# Reviewing a nanobody against a Micromonospora GNAT acetyltransferase

The surface that the nanobody covered was made mostly of β-strands and adjoining loops, where hydrophobic side chains lay among acidic ones. It belongs to a predicted GNAT-superfamily acetyltransferase from Micromonospora. All structures and binding outcomes here were computed, and none came from an assay.

Target sequence: MSSEEQALVAEELIDSVERGRFELYRDGELVGWLYYTHLKPNRYALRHTEVESSHQHQGVAGAMVRRVFDEIRAREGTITAICPFVVEFLSRTTTYADLIDARHPGYSDRAAAESAQAKTGG

Starting nanobody (VHH): DVQLVESGGGVVQPGGSLRLSCVASGYSISDFVMGWYRQAPGKEREKVAHIPDDRHIFYADSAKGRFTISRDESKNTVYLQMNSLRPEDTAAYYCRAQDFETGKKYWGQGTLVTVSS

Folding the sequences together gives this model.
């Protein structure tokens, strides 16, 4: 039960179905959010990652992505990697490679993912 | 921008209770992580409670078991029920709304709570 030792910094991931995103809270404060679309019950297209401005450069995005991946794994789901940060994260480790959807993996190249995102502005 | 007006502060004896209200206007409270903060003289403002939704409520250790945050969307109001009040709860209490879409934070002007005999 070593994960309960993280209670000193109360961190919680909330799946906001209505907003189409996972939300990371630290000590009750909304610190980051990751938008998704899922066209099938268990396939998550991870589209865009945001970190609240005062919490940038504090590892929030990486912590959030790990929690999101753990949650999707617990749901027996798969990921389509669209968000540039998620693409980069997956490129640095094999730990979550099993989550990547075999038919709809998304981008494997951060630059391609970034190019696609630049058109929307956020 | 959302406008927040707190009320319900006052002077109360130790062991007493108060219910604070925060009425929002301009926007629905469902668009925000609503919360309460407090600031005692000479101290930094500290978190008391946050309510992203009715299923996910966060309390500071100092508030657990004594304070209850709740909301009523029909009145566009967030409450803080404070029970078993102690002198160290004396502070200005502030309502805060954090926009779910931007993370931007908006503050009320505060309501004073004094716990003394």
């Amino acid at each position: 039960m070593s994960s309960e030792e993280q209670a000193l910094v109360a961190e919680e991931l909330i799946d906001s179905v209505e907003r189409g995103r996972f939300e990371l809270y630290r000590d009750g404060e909304l610190v980051g959010w990751l938008y998704y679309t899922h066209l099938k019950p268990n396939r998550y297209a991870l589209r865009h990652t945001e970190v609240e401005s005062s919490h940038q450069h504090q590892g929030v995005a990486g912590a959030m992505v790990r929690r999101v991946f753990d949650e999707i794994r617990a749901r027996e789901g798969t990921i389509t990697a669209i968000c540039p940060f998620v693409v980069e994260f997956l490129s640095r480790t094999t730990t979550y490679a099993d989550l990547i959807d075999a038919r709809h993996p998304g981008y494997s190249d951060r630059a391609a993912a970034e190019s696609a995102q630049a058109k929307t502005g956020g | 921008d959302v406008q927040l007006v707190e009320s319900g502060g006052g002077v109360v004896q130790p062991g007493g209770s108060l219910r604070l209200s925060c009425v929002a206007s301009g926007y629905s409270i469902s668009d925000f992580v609503m919360g309460w903060y407090r600031q005692a003289p000479g101290k930094e403002r500290e978190k008391v409670a946050h309510i992203p939704d009715d299923r996910h409520i966060f309390y500071a250790d100092s508030a657990k078991g004594r304070f209850t945050i709740s909301r009523d969307e029909s009145k566009n109001t967030v409450y803080l029920q404070m029970n078993s009040l102690r002198p160290e709860d004396t502070a200005a209490y502030y309502c805060r709304a954090q926009d779910f879409e931007t993370g931007k934070k908006y503050w009320g002007q505060g309501t004073l709570v004094t716990v003394s005999s």

Residues are numbered sequentially along each chain, without an antibody numbering scheme.

In the starting model, the binder's Val33, Pro52 and Phe58 gathered around target Tyr25, while its His56 lay against target Ile14. Binder Lys47 and His50 engaged the target loop at Asp27 and Gly28. From CDR3, Arg96 and Lys105 formed salt bridges with target Glu29, Gln98 hydrogen-bonded to the backbone of target Leu30, and Phe100 rested on target Arg19 and Glu23.

## 1. Positions 52, 55 and 101

The first mutant changed proline 52 to isoleucine, arginine 55 to glutamate and glutamate 101 to tryptophan. Predicted binding was greatly reduced from the start. Pro52 had packed on target Tyr25 and Glu101 had hydrogen-bonded to target Tyr35, while Arg55 had no stable partner. The mutant could not be placed reliably, so its contacts offered no explanation.

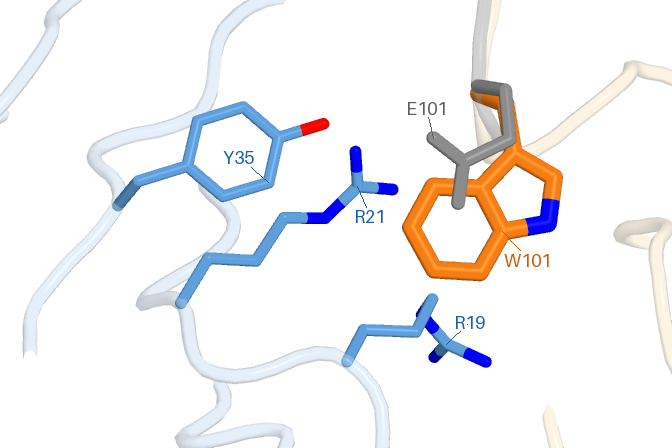
Glutamate 101 to tryptophan near target Arg19, Arg21 and Tyr35, with the old side chain gray, the new one orange and target residues blue. Throughout, dashed lines are the polar contacts of just the one model drawn; a bond that most other predictions lack is treated as absent in the text.

## 2. Position 100

Changing phenylalanine 100 to glutamate sharply decreased predicted affinity. The ring had covered target Arg19 and Glu23, and the residue's backbone had hydrogen-bonded to target Arg21. No dependable pose remained. Although arginines were nearby, a carboxylate probably could not replace the ring's broad packing surface, and Glu23 may have repelled it.

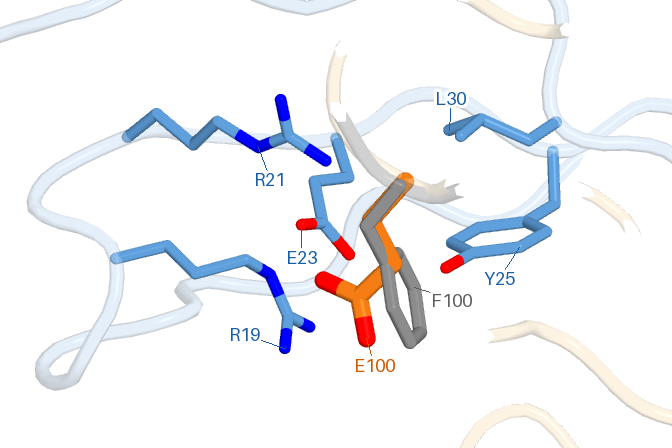
Phenylalanine 100 to glutamate, laid onto the earlier pose, with target Arg19, Arg21, Glu23, Tyr25 and Leu30.

## 3. Positions 52, 99 and 105

With proline 52 to alanine, aspartate 99 to asparagine and lysine 105 to glutamate, predicted binding was much reduced. The model settled on no clear arrangement. Alanine offered target Tyr25 less surface, and Asp99 had only grazed target Leu30. Reversing the charge of Lys105, a partner of target Glu29, was a plausible cause, though it was not tested alone.

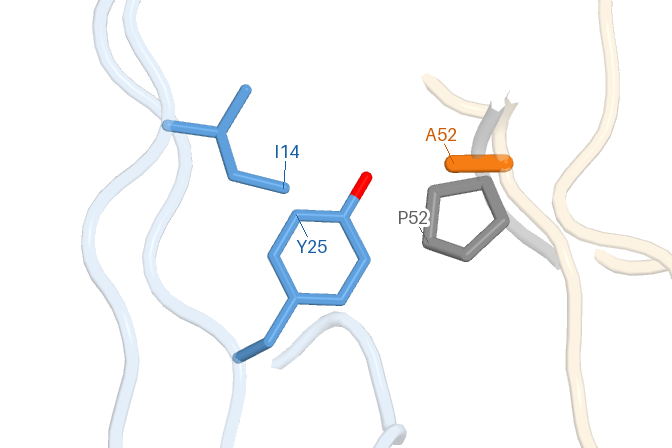
Proline 52 to alanine, laid onto the earlier pose, with target Ile14 and Tyr25.

## 4. Positions 31, 52 and 101

This mutant combined aspartate 31 to tyrosine, proline 52 to isoleucine and glutamate 101 to aspartate. Predicted affinity decreased steeply, leaving the pose uncertain. Asp31, in CDR1, had made no lasting contact, and Pro52 had touched target Tyr25. The shorter acid at 101 may have fallen short of target Tyr35, but the three effects could not be separated.

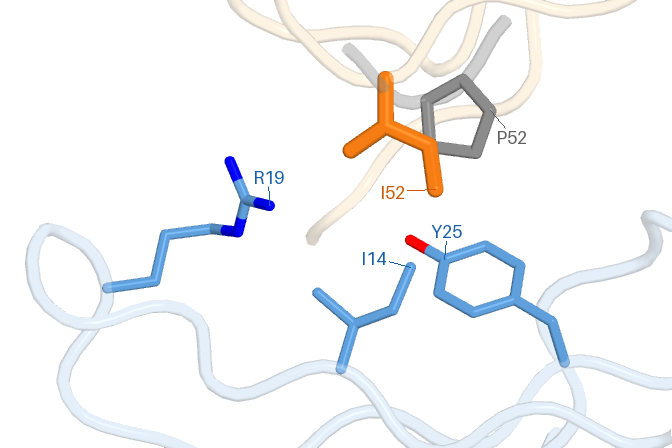
Proline 52 to isoleucine beside target Ile14, Arg19 and Tyr25.

## 5. Positions 99, 100 and 103

Three CDR3 replacements, aspartate 99 to tyrosine, phenylalanine 100 to leucine and glycine 103 to leucine, greatly reduced predicted binding. No trustworthy complex emerged. Leucine kept position 100 hydrophobic but lacked the flat ring that had met target Arg19. Asp99 had been peripheral, and a side chain at 103, close to target Trp33 and Glu52, may have crowded the loop.

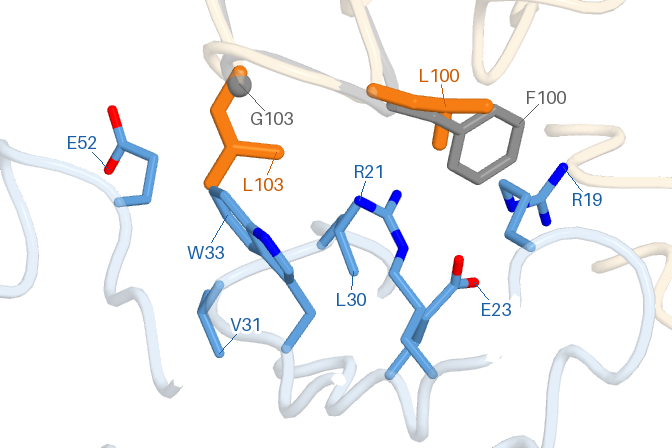
Phenylalanine 100 and glycine 103 to leucine, with target Arg19, Arg21, Glu23, Leu30, Trp33 and Glu52.

## 6. Positions 52, 99 and 101

This mutant took proline 52 to isoleucine, aspartate 99 to tryptophan and glutamate 101 to tryptophan. Predicted binding was improved, making it the best design so far.

Position 101 traded its hydrogen bond to target Tyr35 for packing on target Arg19, whose flat, positive guanidinium group can suit an indole ring. Ile52 still met target Tyr25, and Trp99 only brushed target Leu30. The binder lost its Val33 contact with Leu30, its Lys47 salt bridge to Asp27 and its His50 hydrogen bond to Gly28.

Mutant 1 had also carried Ile52 and Trp101, so that pair did not ensure a gain. Trp99 may have helped, or Glu55 may have hindered mutant 1.

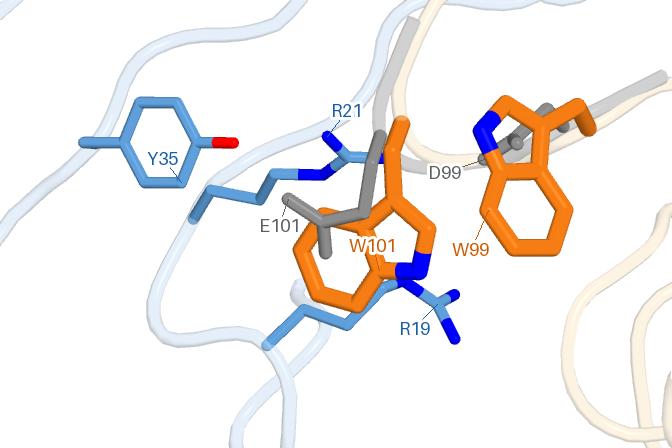
Glutamate 101 and aspartate 99 to tryptophan, with target Arg19, Arg21 and Tyr35.

## 7. Positions 52 and 54

Predicted affinity, after isoleucine 52 to proline and aspartate 54 to glutamate, increased again, and this became the best design so far. The restored proline packed on target Tyr25 as isoleucine had, and neither acid at 54 held a target contact. The gains lay elsewhere: binder Lys47 formed a salt bridge with target Glu29, while binder His50 packed on Glu29 and hydrogen-bonded to the Asp27 backbone. CDR2 may have settled differently, but neither replacement could be credited alone.

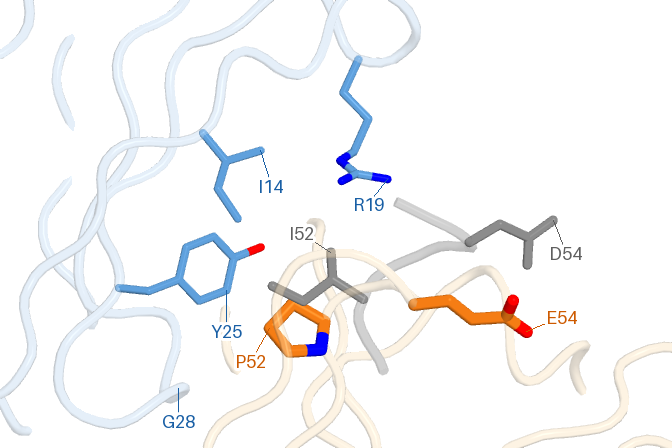
Isoleucine 52 to proline and aspartate 54 to glutamate, with target Ile14, Arg19, Tyr25 and Gly28.

## 8. Positions 58 and 100

Changing phenylalanine 58 to asparagine and phenylalanine 100 to glutamine left predicted binding far below that of the best design so far. The rings had lain on target Asp27 and Gly28, and on target Arg19, respectively. Polar amides presumably could not supply the same packing, and the binder's placement became unreliable.

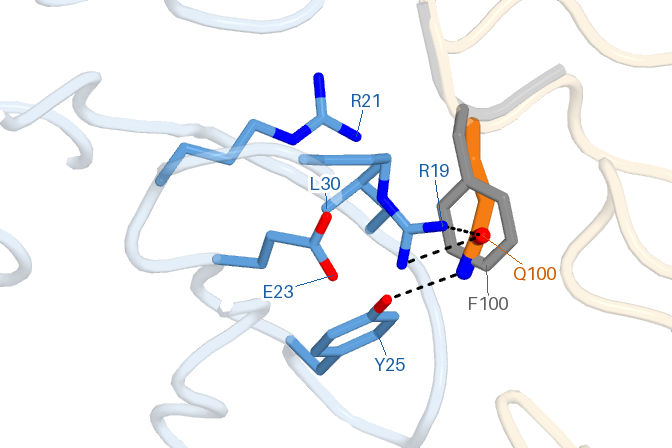
Phenylalanine 100 to glutamine among target Arg19, Arg21, Glu23, Tyr25 and Leu30.

## 9. Positions 52, 98 and 101

Proline 52 to leucine, glutamine 98 to tyrosine and tryptophan 101 to phenylalanine together caused a large decrease in predicted affinity. No well-defined pose was found. Tyrosine may have been too bulky to reproduce the hydrogen bond from Gln98 to the target Leu30 backbone. The smaller ring at target Arg19 or the leucine at target Tyr25 could also have contributed.

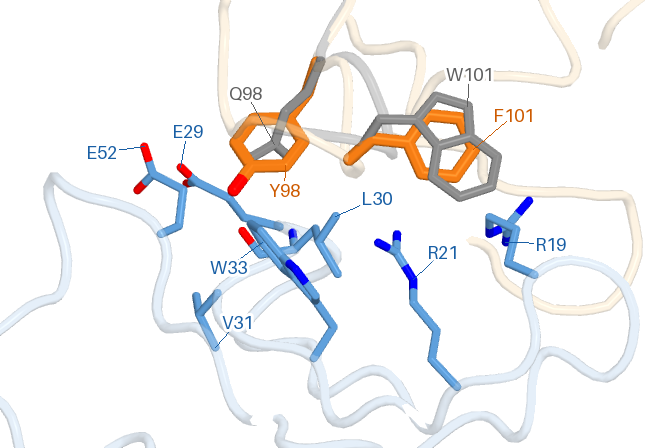
Tryptophan 101 to phenylalanine and glutamine 98 to tyrosine, laid onto the earlier pose, with target Arg19, Arg21, Glu29, Leu30, Trp33 and Glu52.

## 10. Position 58

The single replacement of phenylalanine 58 to valine reduced predicted binding. Valine touched the same target residues, Asp27 and Gly28, so the identity of the partners did not explain the loss. Glycine leaves its backbone exposed, and a flat ring probably covered it better than a short, branched side chain.

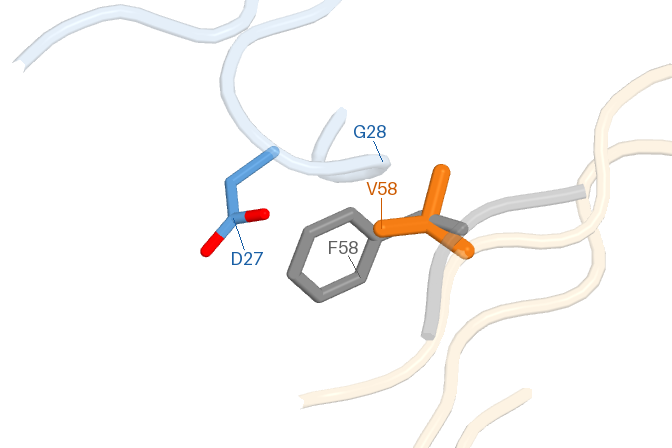
Phenylalanine 58 to valine against target Asp27 and Gly28.

## 11. Positions 102 and 103

When the mutant carried threonine 102 to tryptophan and glycine 103 to tyrosine, predicted affinity decreased greatly. Both original residues had skimmed target Trp33, and Gly103 had also approached target Glu52. The complex could no longer be modelled with confidence. Two large rings may have clashed there, or the loop may have needed glycine's flexibility.

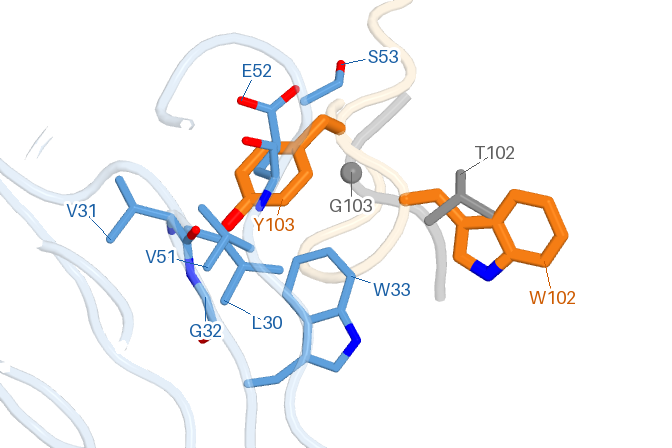
Threonine 102 to tryptophan and glycine 103 to tyrosine, laid onto the earlier pose, near target Leu30, Trp33 and Glu52.

## 12. Position 50

Changing histidine 50 to threonine improved predicted binding, and the mutant became the best design so far. Threonine kept the packing and backbone hydrogen bond at target Gly28 but gave up histidine's contacts with Asp27 and Glu29. Binder Phe58 moved from target Asp27 onto Glu12 and Tyr25, and binder Lys105 lost its links to target Glu52 and Ser54. The smaller polar residue may have let the neighbouring ring sit better.

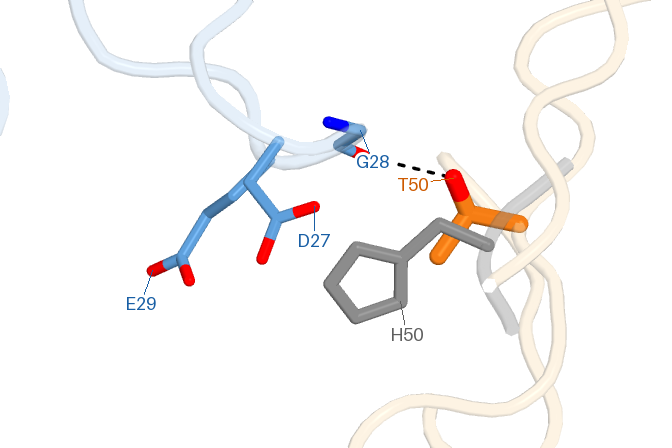
Histidine 50 to threonine beside target Asp27, Gly28 and Glu29.

## 13. Position 52

With proline 52 to isoleucine alone, predicted binding was essentially unchanged, and the Pro52 design was kept. Both residues packed on target Tyr25. Binder Phe58 exchanged target Glu12 for Asp27, and binder Lys47 lost its salt bridge to Asp27, at no evident net cost.

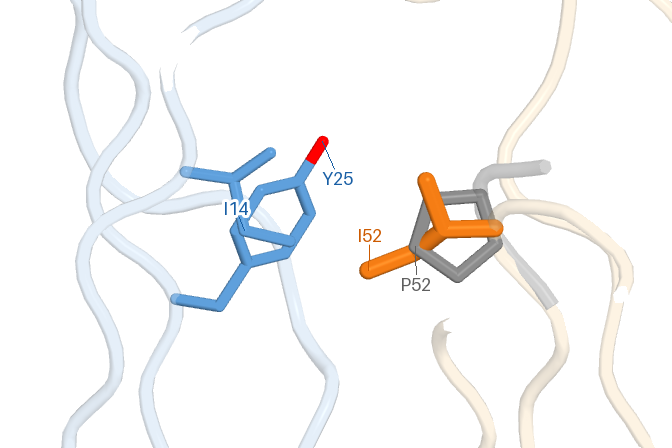
Proline 52 to isoleucine next to target Ile14 and Tyr25.

## 14. Position 57

Isoleucine 57 to leucine left predicted affinity about the same and was not carried forward. Neither side chain made a persistent target contact, so exchanging similar hydrophobic residues probably had little to disturb.

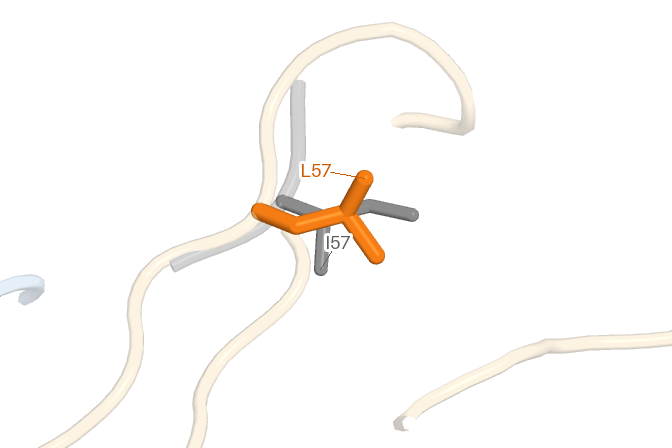
Isoleucine 57 to leucine, with no target residue close enough to draw.

## 15. Position 50

The next mutant changed threonine 50 to isoleucine, and predicted affinity decreased. Isoleucine still packed on target Gly28 but lost the hydrogen bond to its backbone. Histidine and threonine had each been able to make that bond, which suggested that the site rewarded a polar group, preferably on a small side chain.

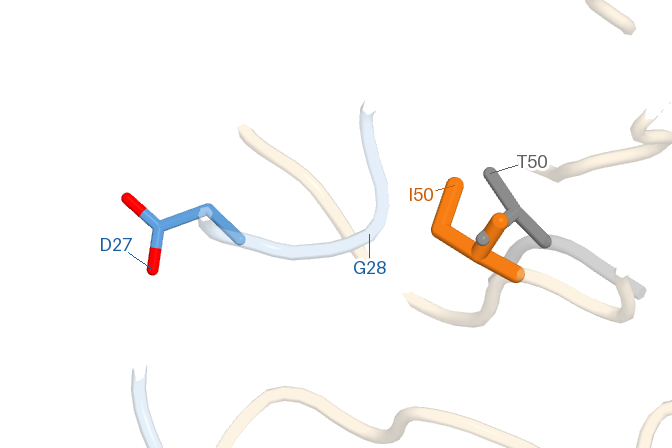
Threonine 50 to isoleucine beside target Asp27 and Gly28.

## 16. Positions 33, 100 and 105

Combining valine 33 to leucine, phenylalanine 100 to tyrosine and lysine 105 to serine strongly reduced predicted binding. Leu33 reached beyond target Tyr25 to Glu29 and Leu30. Tyr100 kept its contacts with target Arg19 and Arg21 but exchanged Glu23 for Leu30. Ser105 lost the salt bridge to target Glu29, which gained a hydrogen bond from binder Tyr37. The added contacts did not compensate. The missing charge was a plausible cause, though crowding at 33 or 100 remained possible.

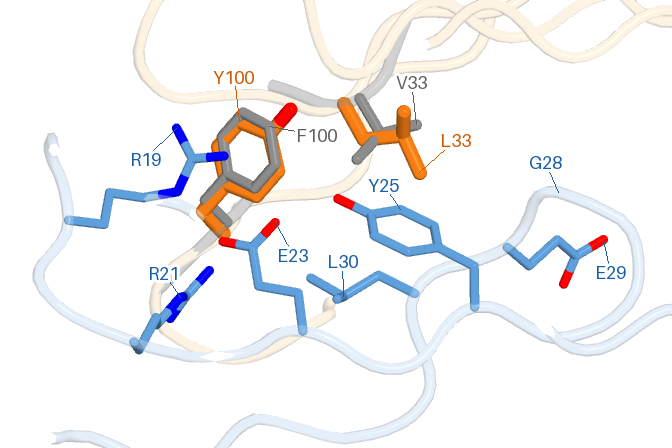
Phenylalanine 100 to tyrosine and valine 33 to leucine, with target Arg19, Arg21, Glu23, Tyr25, Glu29 and Leu30.

## 17. Positions 52 and 55

Proline 52 to isoleucine with arginine 55 to glutamate made no real difference to predicted binding, and neither was kept. Ile52 stayed on target Tyr25, and position 55 again had no stable partner. Among other shifts, binder Val33 left Tyr25 and binder Lys105 gained a hydrogen bond to target Ser54. Both replacements had appeared in mutant 1, so their effect seemed to depend on the surrounding sequence.

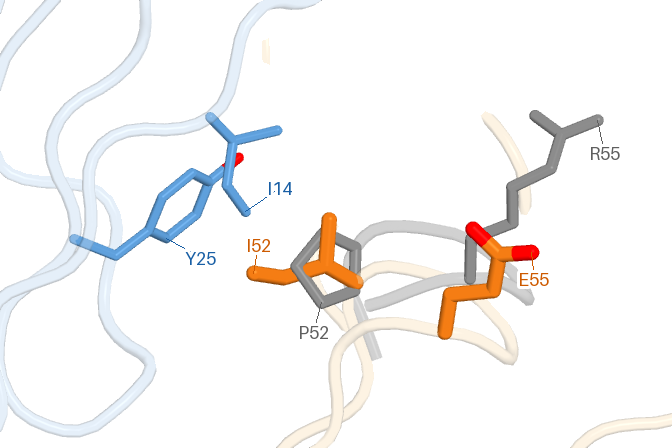
Proline 52 to isoleucine and arginine 55 to glutamate, with target Ile14 and Tyr25.

## 18. Positions 52 and 57

Pairing proline 52 to isoleucine with isoleucine 57 to leucine left predicted affinity roughly level, as each had alone. Ile52 now touched target Ile14 as well as Tyr25, while Leu57 stayed out of the interface. Binder Val33 lost Tyr25 and binder Lys47 lost Asp27, perhaps offsetting the new packing. The best design so far stood.

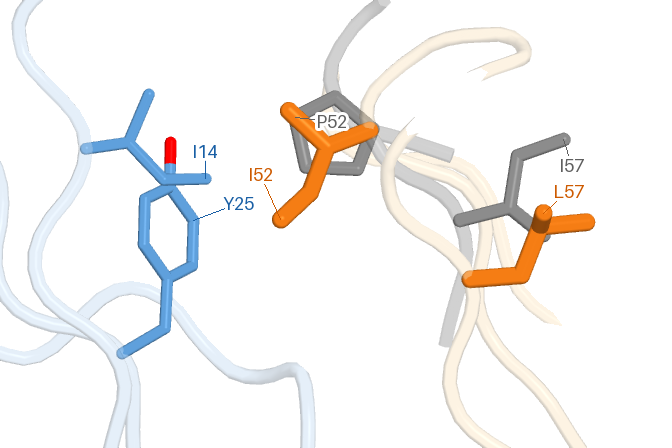
Proline 52 to isoleucine and isoleucine 57 to leucine, with target Ile14 and Tyr25.

## 19. Positions 96, 98 and 100

This mutant changed arginine 96 to isoleucine, glutamine 98 to valine and phenylalanine 100 to serine. Predicted binding was drastically reduced, with no credible pose. The replacements removed the charge paired with target Glu29, the amide at target Leu30 and the ring on target Arg19 and Glu23. Their separate costs remained unknown.

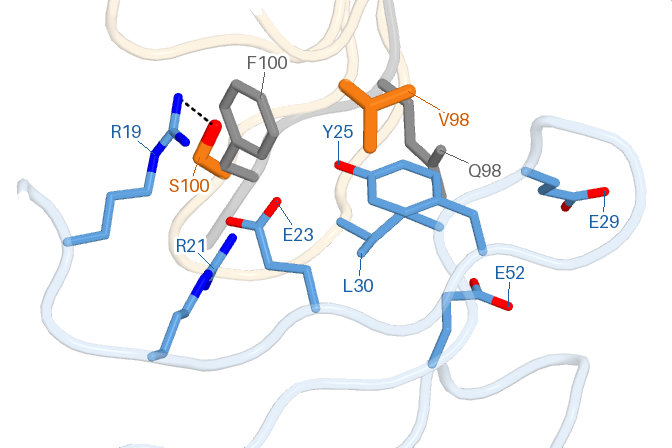
Phenylalanine 100 to serine and glutamine 98 to valine, with target Arg19, Arg21, Glu23, Glu29 and Leu30.

## The resulting design and what the target favored

Mutant 12 was the best design overall, with a confidently modelled interface and far better predicted binding than the start. It carried histidine 50 to threonine, aspartate 54 to glutamate, aspartate 99 to tryptophan and glutamate 101 to tryptophan.

Final sequence: DVQLVESGGGVVQPGGSLRLSCVASGYSISDFVMGWYRQAPGKEREKVATIPDERHIFYADSAKGRFTISRDESKNTVYLQMNSLRPEDTAAYYCRAQWFWTGKKYWGQGTLVTVSS

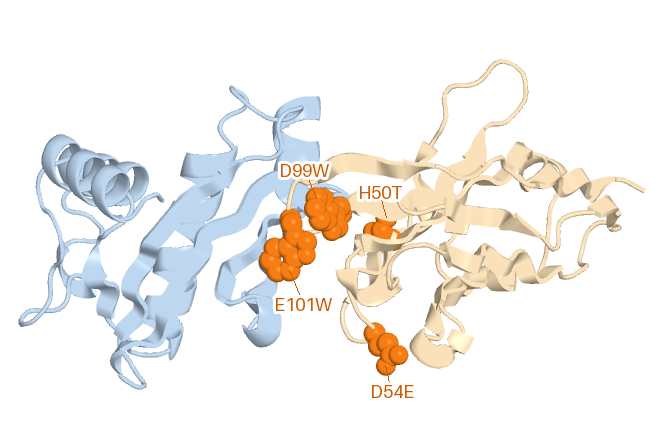
The whole final complex, with the target pale blue, the binder pale orange and the side chains that differ from the start as orange spheres.

Single replacements gave the clearest guidance. The predictions favored binder Phe100 against target Arg19 and Glu23, binder Phe58 across target Glu12, Ile14, Tyr25 and Gly28, and a small hydrogen-bonding residue at binder position 50 facing the Gly28 backbone. Binder position 52 accepted proline or isoleucine on Tyr25, while 55 and 57 were tolerant in the final background.

Other preferences rested on contacts and combined replacements. The best model had binder Lys47, Arg96 and Lys105 around target Glu29, binder Gln98 on the Leu30 backbone and binder Trp101 on Arg19, with Val33 and His56 covering target Tyr25 and Ile14. Trp99 and Glu54 arrived in improved mutants, but their own roles were unresolved.

The predictions argued against an acid at binder position 100, a small aliphatic residue at 58 and a purely hydrophobic one at 50. Less directly, they disfavored bulk at 102 and 103, replacing Gln98, and removing the positive charges that faced target Glu29.